Side-chain substitutions in a minibinder against a bacterial DUF6036 domain-containing protein

The starting design is a helical minibinder of 72 residues, directed at a bacterial DUF6036 domain-containing protein. All structures and binding outcomes described here are computed predictions, not laboratory measurements.

Target sequence, possibly one domain of the protein: MSVFEPIFQILNTAGVRYVVVGGLATVLHGYARLTADVDLAVDLAPEEAIKMIRTLVANGFRPQVPVPPEAFADPEVREVWLRDKHMLAFSLVDQVNPMRVVDLLLKPDVSFDDLLARSEEVALNNTTVRIASVEDLIVLKRHAGRPQDLADIEQLEAIRRRKGSL

Starting binder sequence: SMREFLKILRNMDEEEFMRELKDFLKKMLERLEKIDSPEAKEEAKIIREALDGKMSEEIKEKVLKIIKKHFL

The two are predicted to dock like this:
Amino acid sequence: MSVFEPIFQILNTAGVRYVVVGGLATVLHGYARLTADVDLAVDLAPEEAIKMIRTLVANGFRPQVPVPPEAFADPEVREVWLRDKHMLAFSLVDQVNPMRVVDLLLKPDVSFDDLLARSEEVALNNTTVRIASVEDLIVLKRHAGRPQDLADIEQLEAIRRRKGSL
Amino acid sequence: SMREFLKILRNMDEEEFMRELKDFLKKMLERLEKIDSPEAKEEAKIIREALDGKMSEEIKEKVLKIIKKHFL
């Protein structure tokens, strides 16, 4: 996952709190799948949300939608985005390499504190990455309920069985 | 890795795999079209041809190289 490792080096160096979810988390648990995005659960406390945003902006990321990046840190703005625009994630695109996209979840179905408490740390070549547990990934994907999420749940359940076997 | 990618191909229903690949290629195309370089334009052309439904063995190999370059 060399294309994504620099993102985690940036976040870890800045001391930003996050938990990786979605397809990349599934891959890091040991099941290969095509995944294009880095999906993050973030601490939505205003001070932590603004730290995430400022870290990404300082490293060349800009919102995919034409809004000020700091708007993500405002809970009233996030609620408007969820309610009125049906937005589930706030996407930021690397301006130097637009193939790199980070998605920040607006309202994960599992609280950030619970995701973090059950999270795992996985070593990459030059840094670590914090990923959601298999159990929490299943919960998040079951709530989303799309056809691709159901296929992912089958893979996650297989991973869980192997970890629980013998 | 390439080995892990091939495992998915073998274990996934062909229709489901093609649907997921198509969605992935659409995302990749949208991003490539934002890059102003000759290489990105050529890659976008290849991805468009793959999405048009005529994926010869040559096009499949080119698509895999593009995926490997950017995501693997």

The binder lies mainly across two target loops. At the first, binder I8, F5 and F24 cover target A32 and L34 to A36, while binder E20 and K27 form salt bridges with target R33 and D37, respectively. At the second, binder M28, L32, I35 and H70 gather around target P98 and M99. Binder R31 and F71 reach both loops. Each trial alters the parent, meaning the best design so far.

1. M28Y replaces a helix 2 methionine that rests against target M99. Introduced into the binder, it lowers the predicted affinity. No reliable pose emerges, so the new contacts are unknown. A rigid aromatic ring may fit less easily here than a flexible methionine.

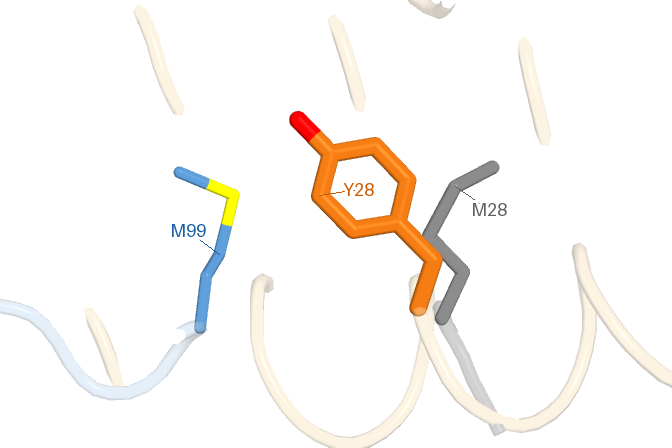
M28Y beside target M99, with the old side chain in gray, the new one in orange and the target in blue. In every panel, a dashed line is a polar contact in that particular model; only those that persist from model to model count as bonds in the text.

2. K34M replaces a helix 2 lysine that only grazes target Q64. The predicted result is a large improvement, and this variant becomes the parent. The methionine lies against target V93 and P98, a nonpolar patch that probably suits it better than a charged amine. Elsewhere, binder M2, L6 and I67 gain contact with target L34, while binder I8 loses its packing on target A32 and binder E20 its salt bridge.

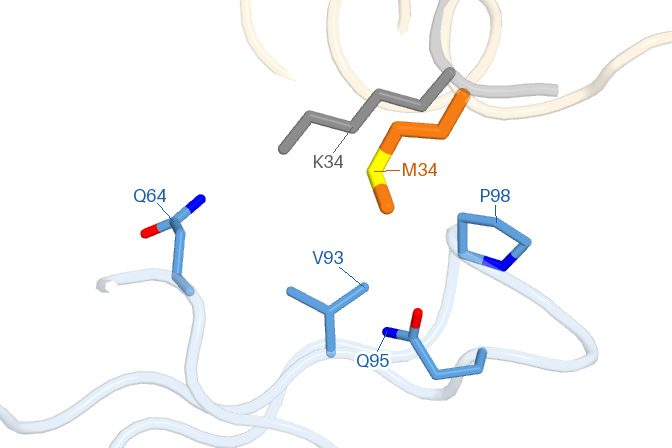
K34M with target Q64, V93, Q95 and P98.

3. K27Y+M34I changes the lysine that touches target A36 and pairs with D37, and the methionine on target V93 and P98. Introduce both, and predicted binding declines sharply. Binder Y27 keeps the A36 contact but trades the salt bridge for a hydrogen bond, and binder I34 makes no lasting contact. Binder R31 also loses its hydrogen bond to target A36. The lost charge, the shorter reach of isoleucine or both could be responsible.

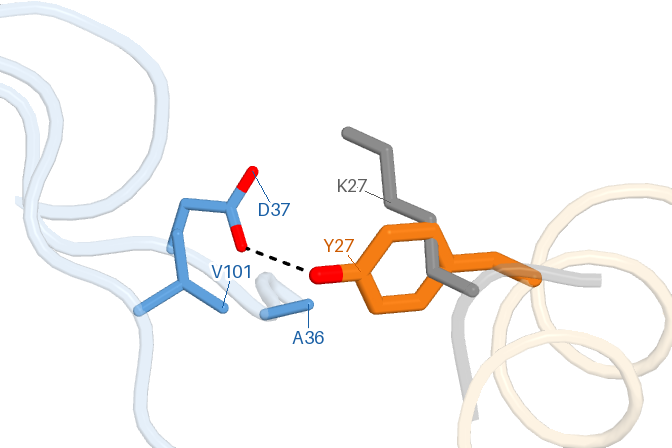
K27Y with target A36, D37 and V101.

4. E4I+F71N alters a helix 1 glutamate on target A32 and a helix 4 phenylalanine among target V3, F4, A36 and M99. With this pair, the binder is expected to bind far less tightly. It cannot be placed with confidence. Putting a small polar amide in the ring's nonpolar site is a plausible cause, although E4I may contribute.

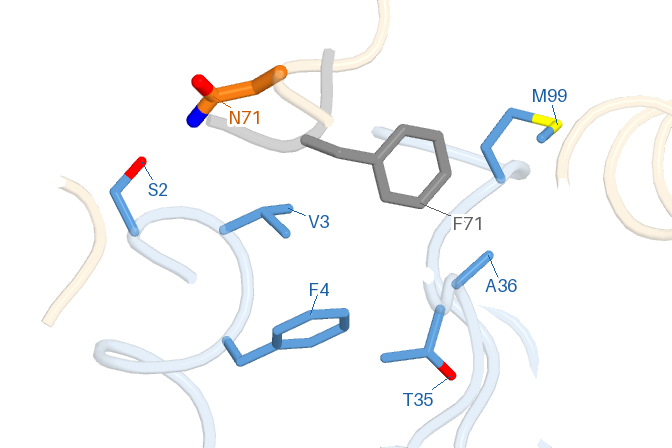
F71N with target residues including V3, F4, A36 and M99.

5. M28I+F71I places isoleucine at two positions that touch target M99, the second also reaching target V3, F4 and A36. For this variant, predicted affinity falls far below the parent's. Binder I28 still meets M99, but I71 only brushes target V3 and T35, and binder M2 and L6 leave target L34. This suggests that position 71 needs size as well as nonpolar character, though neither substitution is tested alone.

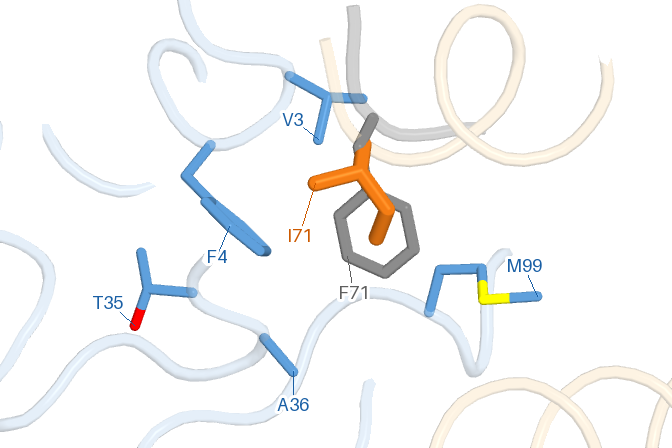
F71I with target V3, F4, T35, A36 and M99.

6. N11G removes a helix 1 side chain that has no persistent contact with the target. Set against the parent, the variant is far inferior in predicted binding. The glycine makes no lasting contact either. Binder M2 loses target L34 and binder F5 loses target A32 and R33, although the salt bridge from binder E20 returns. Glycine favors helices poorly, so it may act indirectly by loosening helix 1.

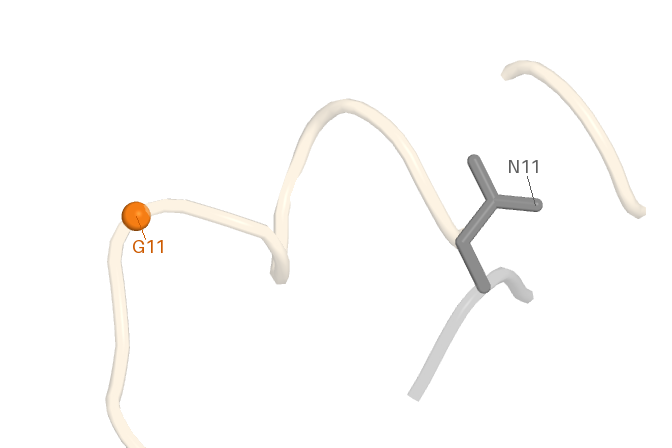
N11G, with the parent laid onto the new pose and no target residue near enough to draw.

7. E4A shortens the glutamate that lies against target A32. Introduced alone, it severely compromises predicted affinity. The alanine has no stable contact and the pose shifts: binder I8 meets target A32, while binder M2 and F5 lose the same contacts as in trial 6. In this parent, a longer side chain at position 4 may help to seat helix 1.

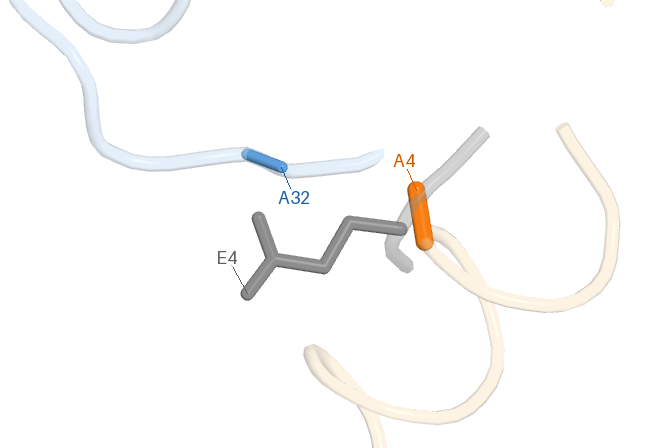
E4A with target A32.

8. L6K+M34L replaces the helix 1 leucine on target L34 and the methionine on target V93 and P98. In sum, the prediction is a large setback. Binder K6 finds no steady partner, and the new leucine at binder position 34 reaches P98 but not V93. Binder M2 and F5 again lose contacts, as binder I8 settles on target A32 and R33. Like trial 3, this hints that unbranched methionine spans its patch best, but the added charge may also matter.

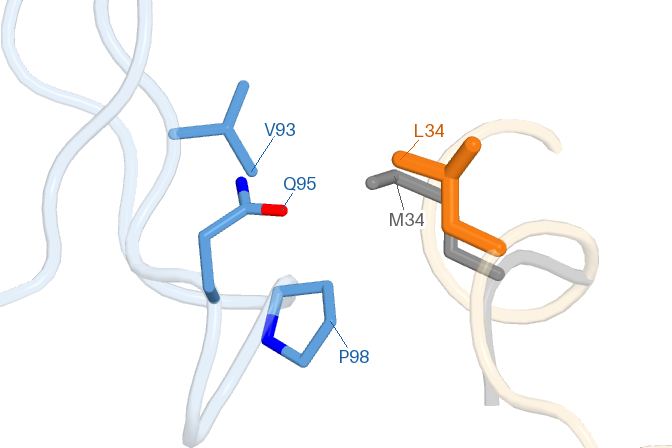
M34L with target V93, Q95 and P98.

9. E4A+L6A trims the side chains that touch target A32 and L34, respectively. Introduce the pair, and the result is a steep decline in predicted binding. Neither alanine holds a contact, and helix 1 rearranges its contacts much as in trial 7. Since E4A alone already causes a large loss, the cost of L6A cannot be judged.

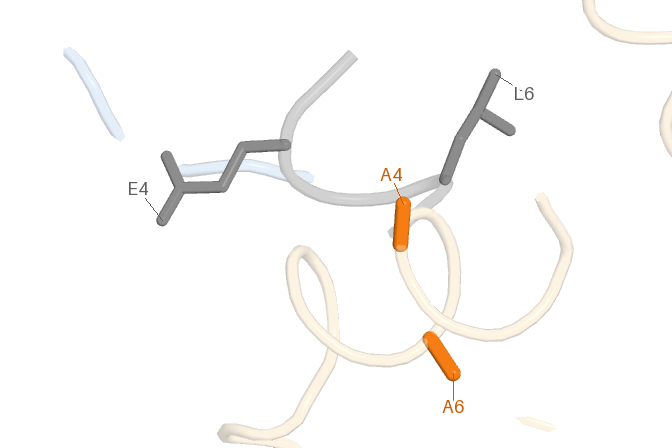
E4A+L6A, with the parent superimposed on the new pose and no target residue close enough to show.

10. F5A+L21T changes a helix 1 phenylalanine lying across target A32, R33 and L34, and a helix 2 leucine that skims target L34. With these substitutions, the binder is expected to bind more tightly, and both join K34M in the new parent. Binder A5 touches only target R33, and T21 remains marginal. Binder M2 adds a contact with target T35, while binder L6 leaves target L34. Removing the ring may let the start of helix 1 settle more favorably, but the credit cannot be assigned to either substitution.

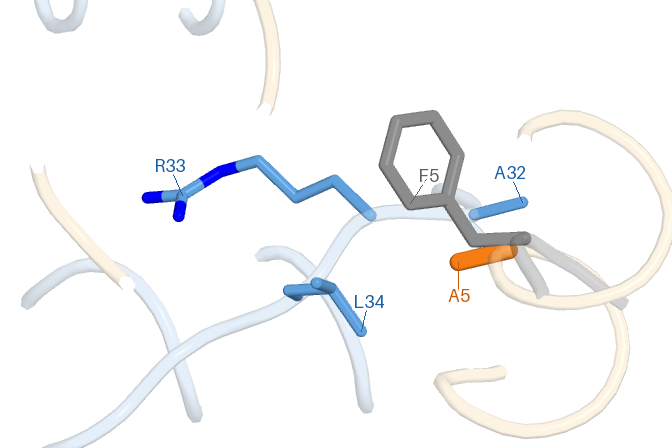
F5A with target A32, R33 and L34.

11. E4K reverses the charge of a glutamate that now only brushes target A32. Predicted affinity stays about level, and the parent is retained. The lysine rests on A32 without evident benefit, which suggests that charge matters little here in this parent.

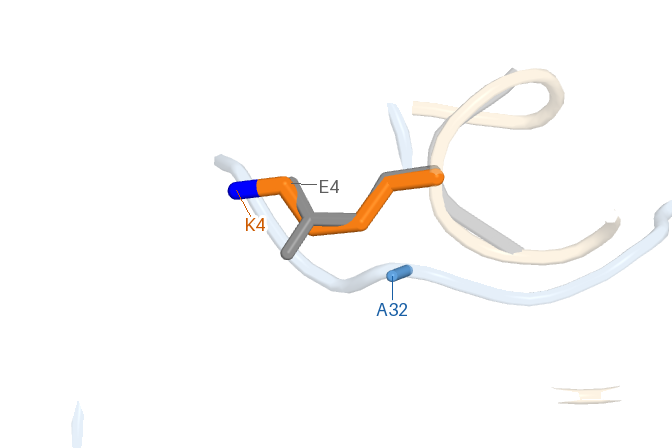
E4K with target A32.

12. E4V+I8E changes two helix 1 residues, each in faint contact with target A32. Set against the parent, the variant is nearly indistinguishable in predicted binding and is not carried forward. Binder V4 lies against A32, while E8 stays at the margin. The contrast with E4A may reflect either the larger side chain or the different parent.

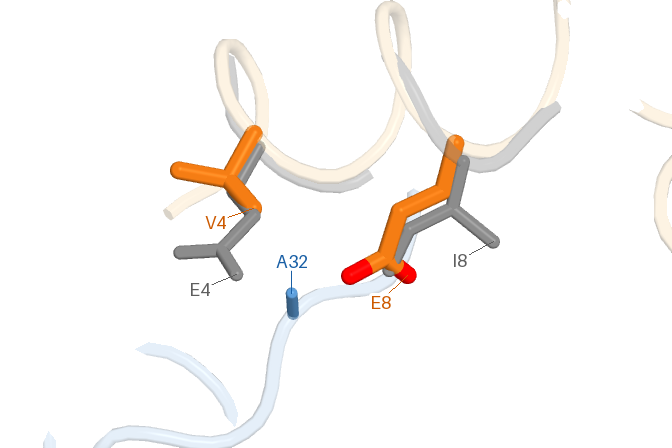
E4V+I8E with target A32.

13. R31V replaces a helix 2 arginine that hydrogen-bonds to the backbone of target A36 and M99, forms a salt bridge with D37 and also lies against P98 and V101. Introduced into the binder, it greatly reduces predicted affinity. Valine keeps only the contacts with target P98 and M99, and binder M34 loses P98, although binder L6 regains target L34. The likely cause is that valine lacks the length, charge and hydrogen-bond donors that tie the two loops to the binder.

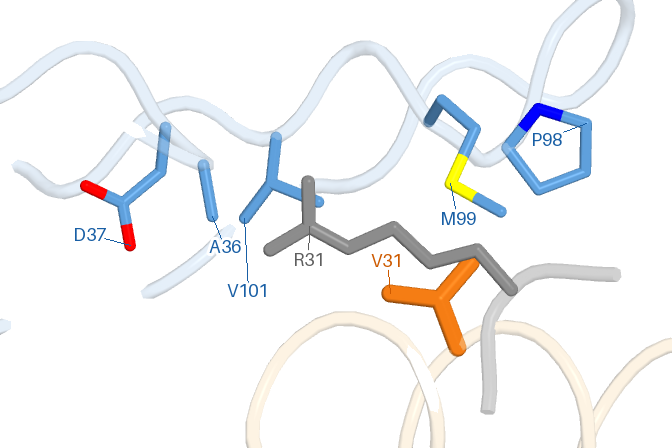
R31V with target A36, D37, P98, M99 and V101.

14. H70W enlarges a helix 4 ring that rests on target M99. The prediction amounts to a neutral change, and the parent stands. Tryptophan keeps that contact, while binder M34 loses target V93. The larger ring seems to be accommodated without finding a new partner.

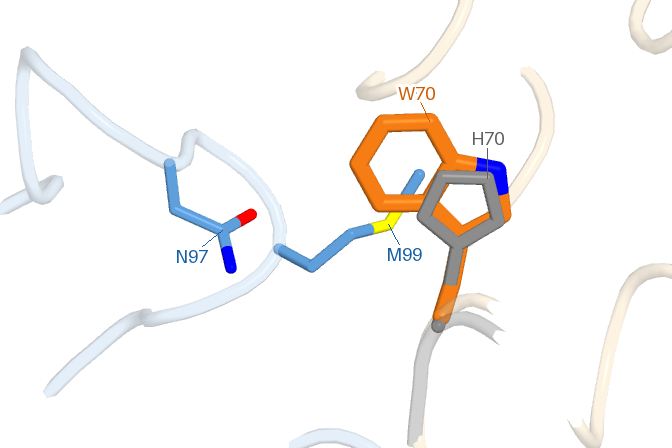
H70W with target N97 and M99.

15. F24Q replaces the helix 2 phenylalanine that covers target L34, T35 and A36. Introduce it, and predicted binding drops markedly. Glutamine still touches L34 and T35 and makes a hydrogen bond to the A36 backbone, while binder M34 loses target V93. The new bond probably cannot repay the loss of the ring's nonpolar surface and the cost of drawing an amide out of water.

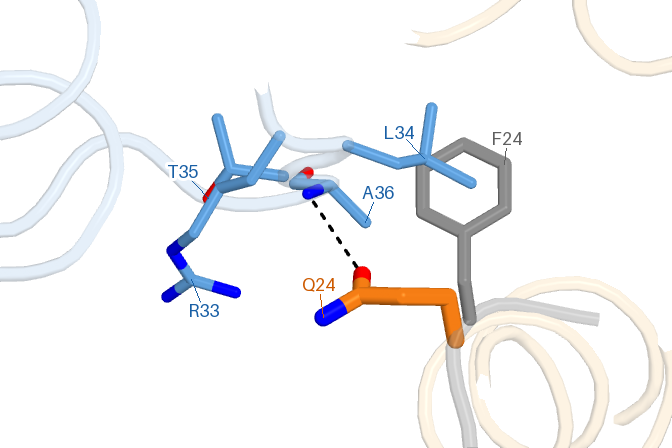
F24Q with target R33, L34, T35 and A36.

16. L32T puts a smaller, more polar residue in place of a helix 2 leucine on target M99. With it, the binder is expected to bind about as tightly, and the parent is kept. Threonine scarcely reaches M99, so this contact appears dispensable, perhaps because binder M28, R31, H70 and F71 also meet that residue.

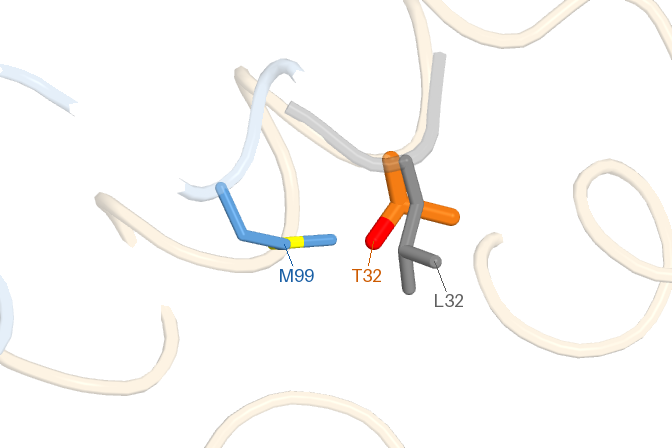
L32T with target M99.

17. M2Q replaces the helix 1 methionine lying on target L34 and T35. For this variant, predicted affinity falls relative to the parent. Glutamine touches target M1 and hydrogen-bonds to the T35 backbone, but no longer covers L34. As at position 24, a backbone hydrogen bond seems a poor exchange for nonpolar packing.

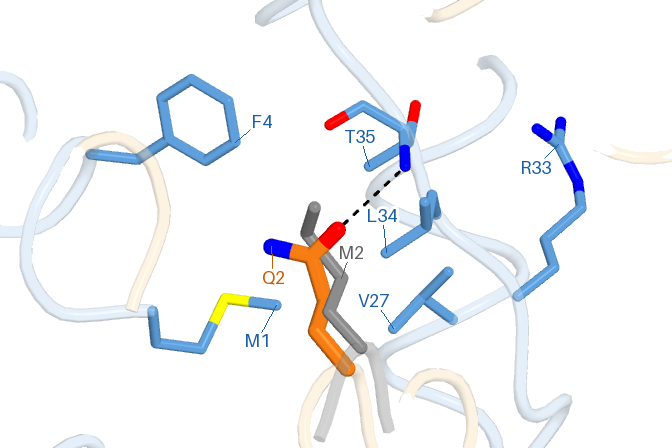
M2Q with target residues including M1, L34 and T35.

The best design overall is that of trial 10, which carries F5A+L21T+K34M. It is predicted to bind far better than the starting design, and its interface is modelled with confidence.

Final binder sequence: SMREALKILRNMDEEEFMRETKDFLKKMLERLEMIDSPEAKEEAKIIREALDGKMSEEIKEKVLKIIKKHFL

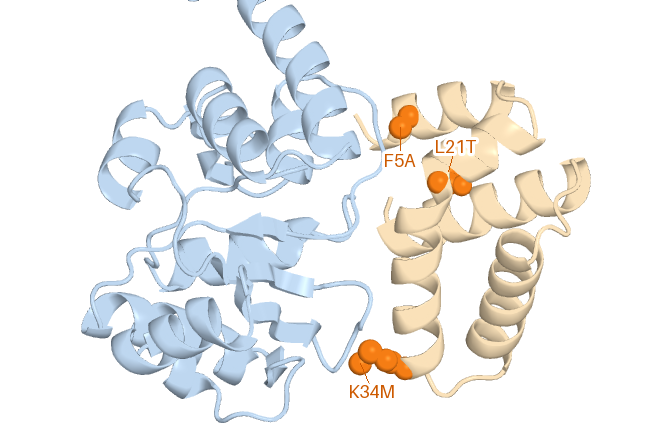
The final complex, with the target in pale blue, the binder in pale orange and the side chains of F5A, L21T and K34M as orange spheres.

Against this target, the predictions favor a binder that engages both loops with nonpolar side chains arranged around an arginine. That arginine, binder R31, pairs with target D37 and hydrogen-bonds to the backbone of each loop. Single substitutions also support methionine at binder position 34 for target V93 and P98, phenylalanine at 24 for target L34 to A36, and methionine at 2 for target L34 and T35. Paired substitutions suggest, less firmly, keeping binder F71 against target V3, F4, A36 and M99, and binder K27 beside target D37. Alanine at 5 and threonine at 21 are favored as a pair.

In the final design, binder positions 4, 8, 32 and 70 tolerate the replacements tried, without predicted gain. The predictions disfavor glutamine at 2 or 24, valine at 31, tyrosine at 28 and glycine at 11, as well as alanine at 4, at least while binder F5 and L21 are present.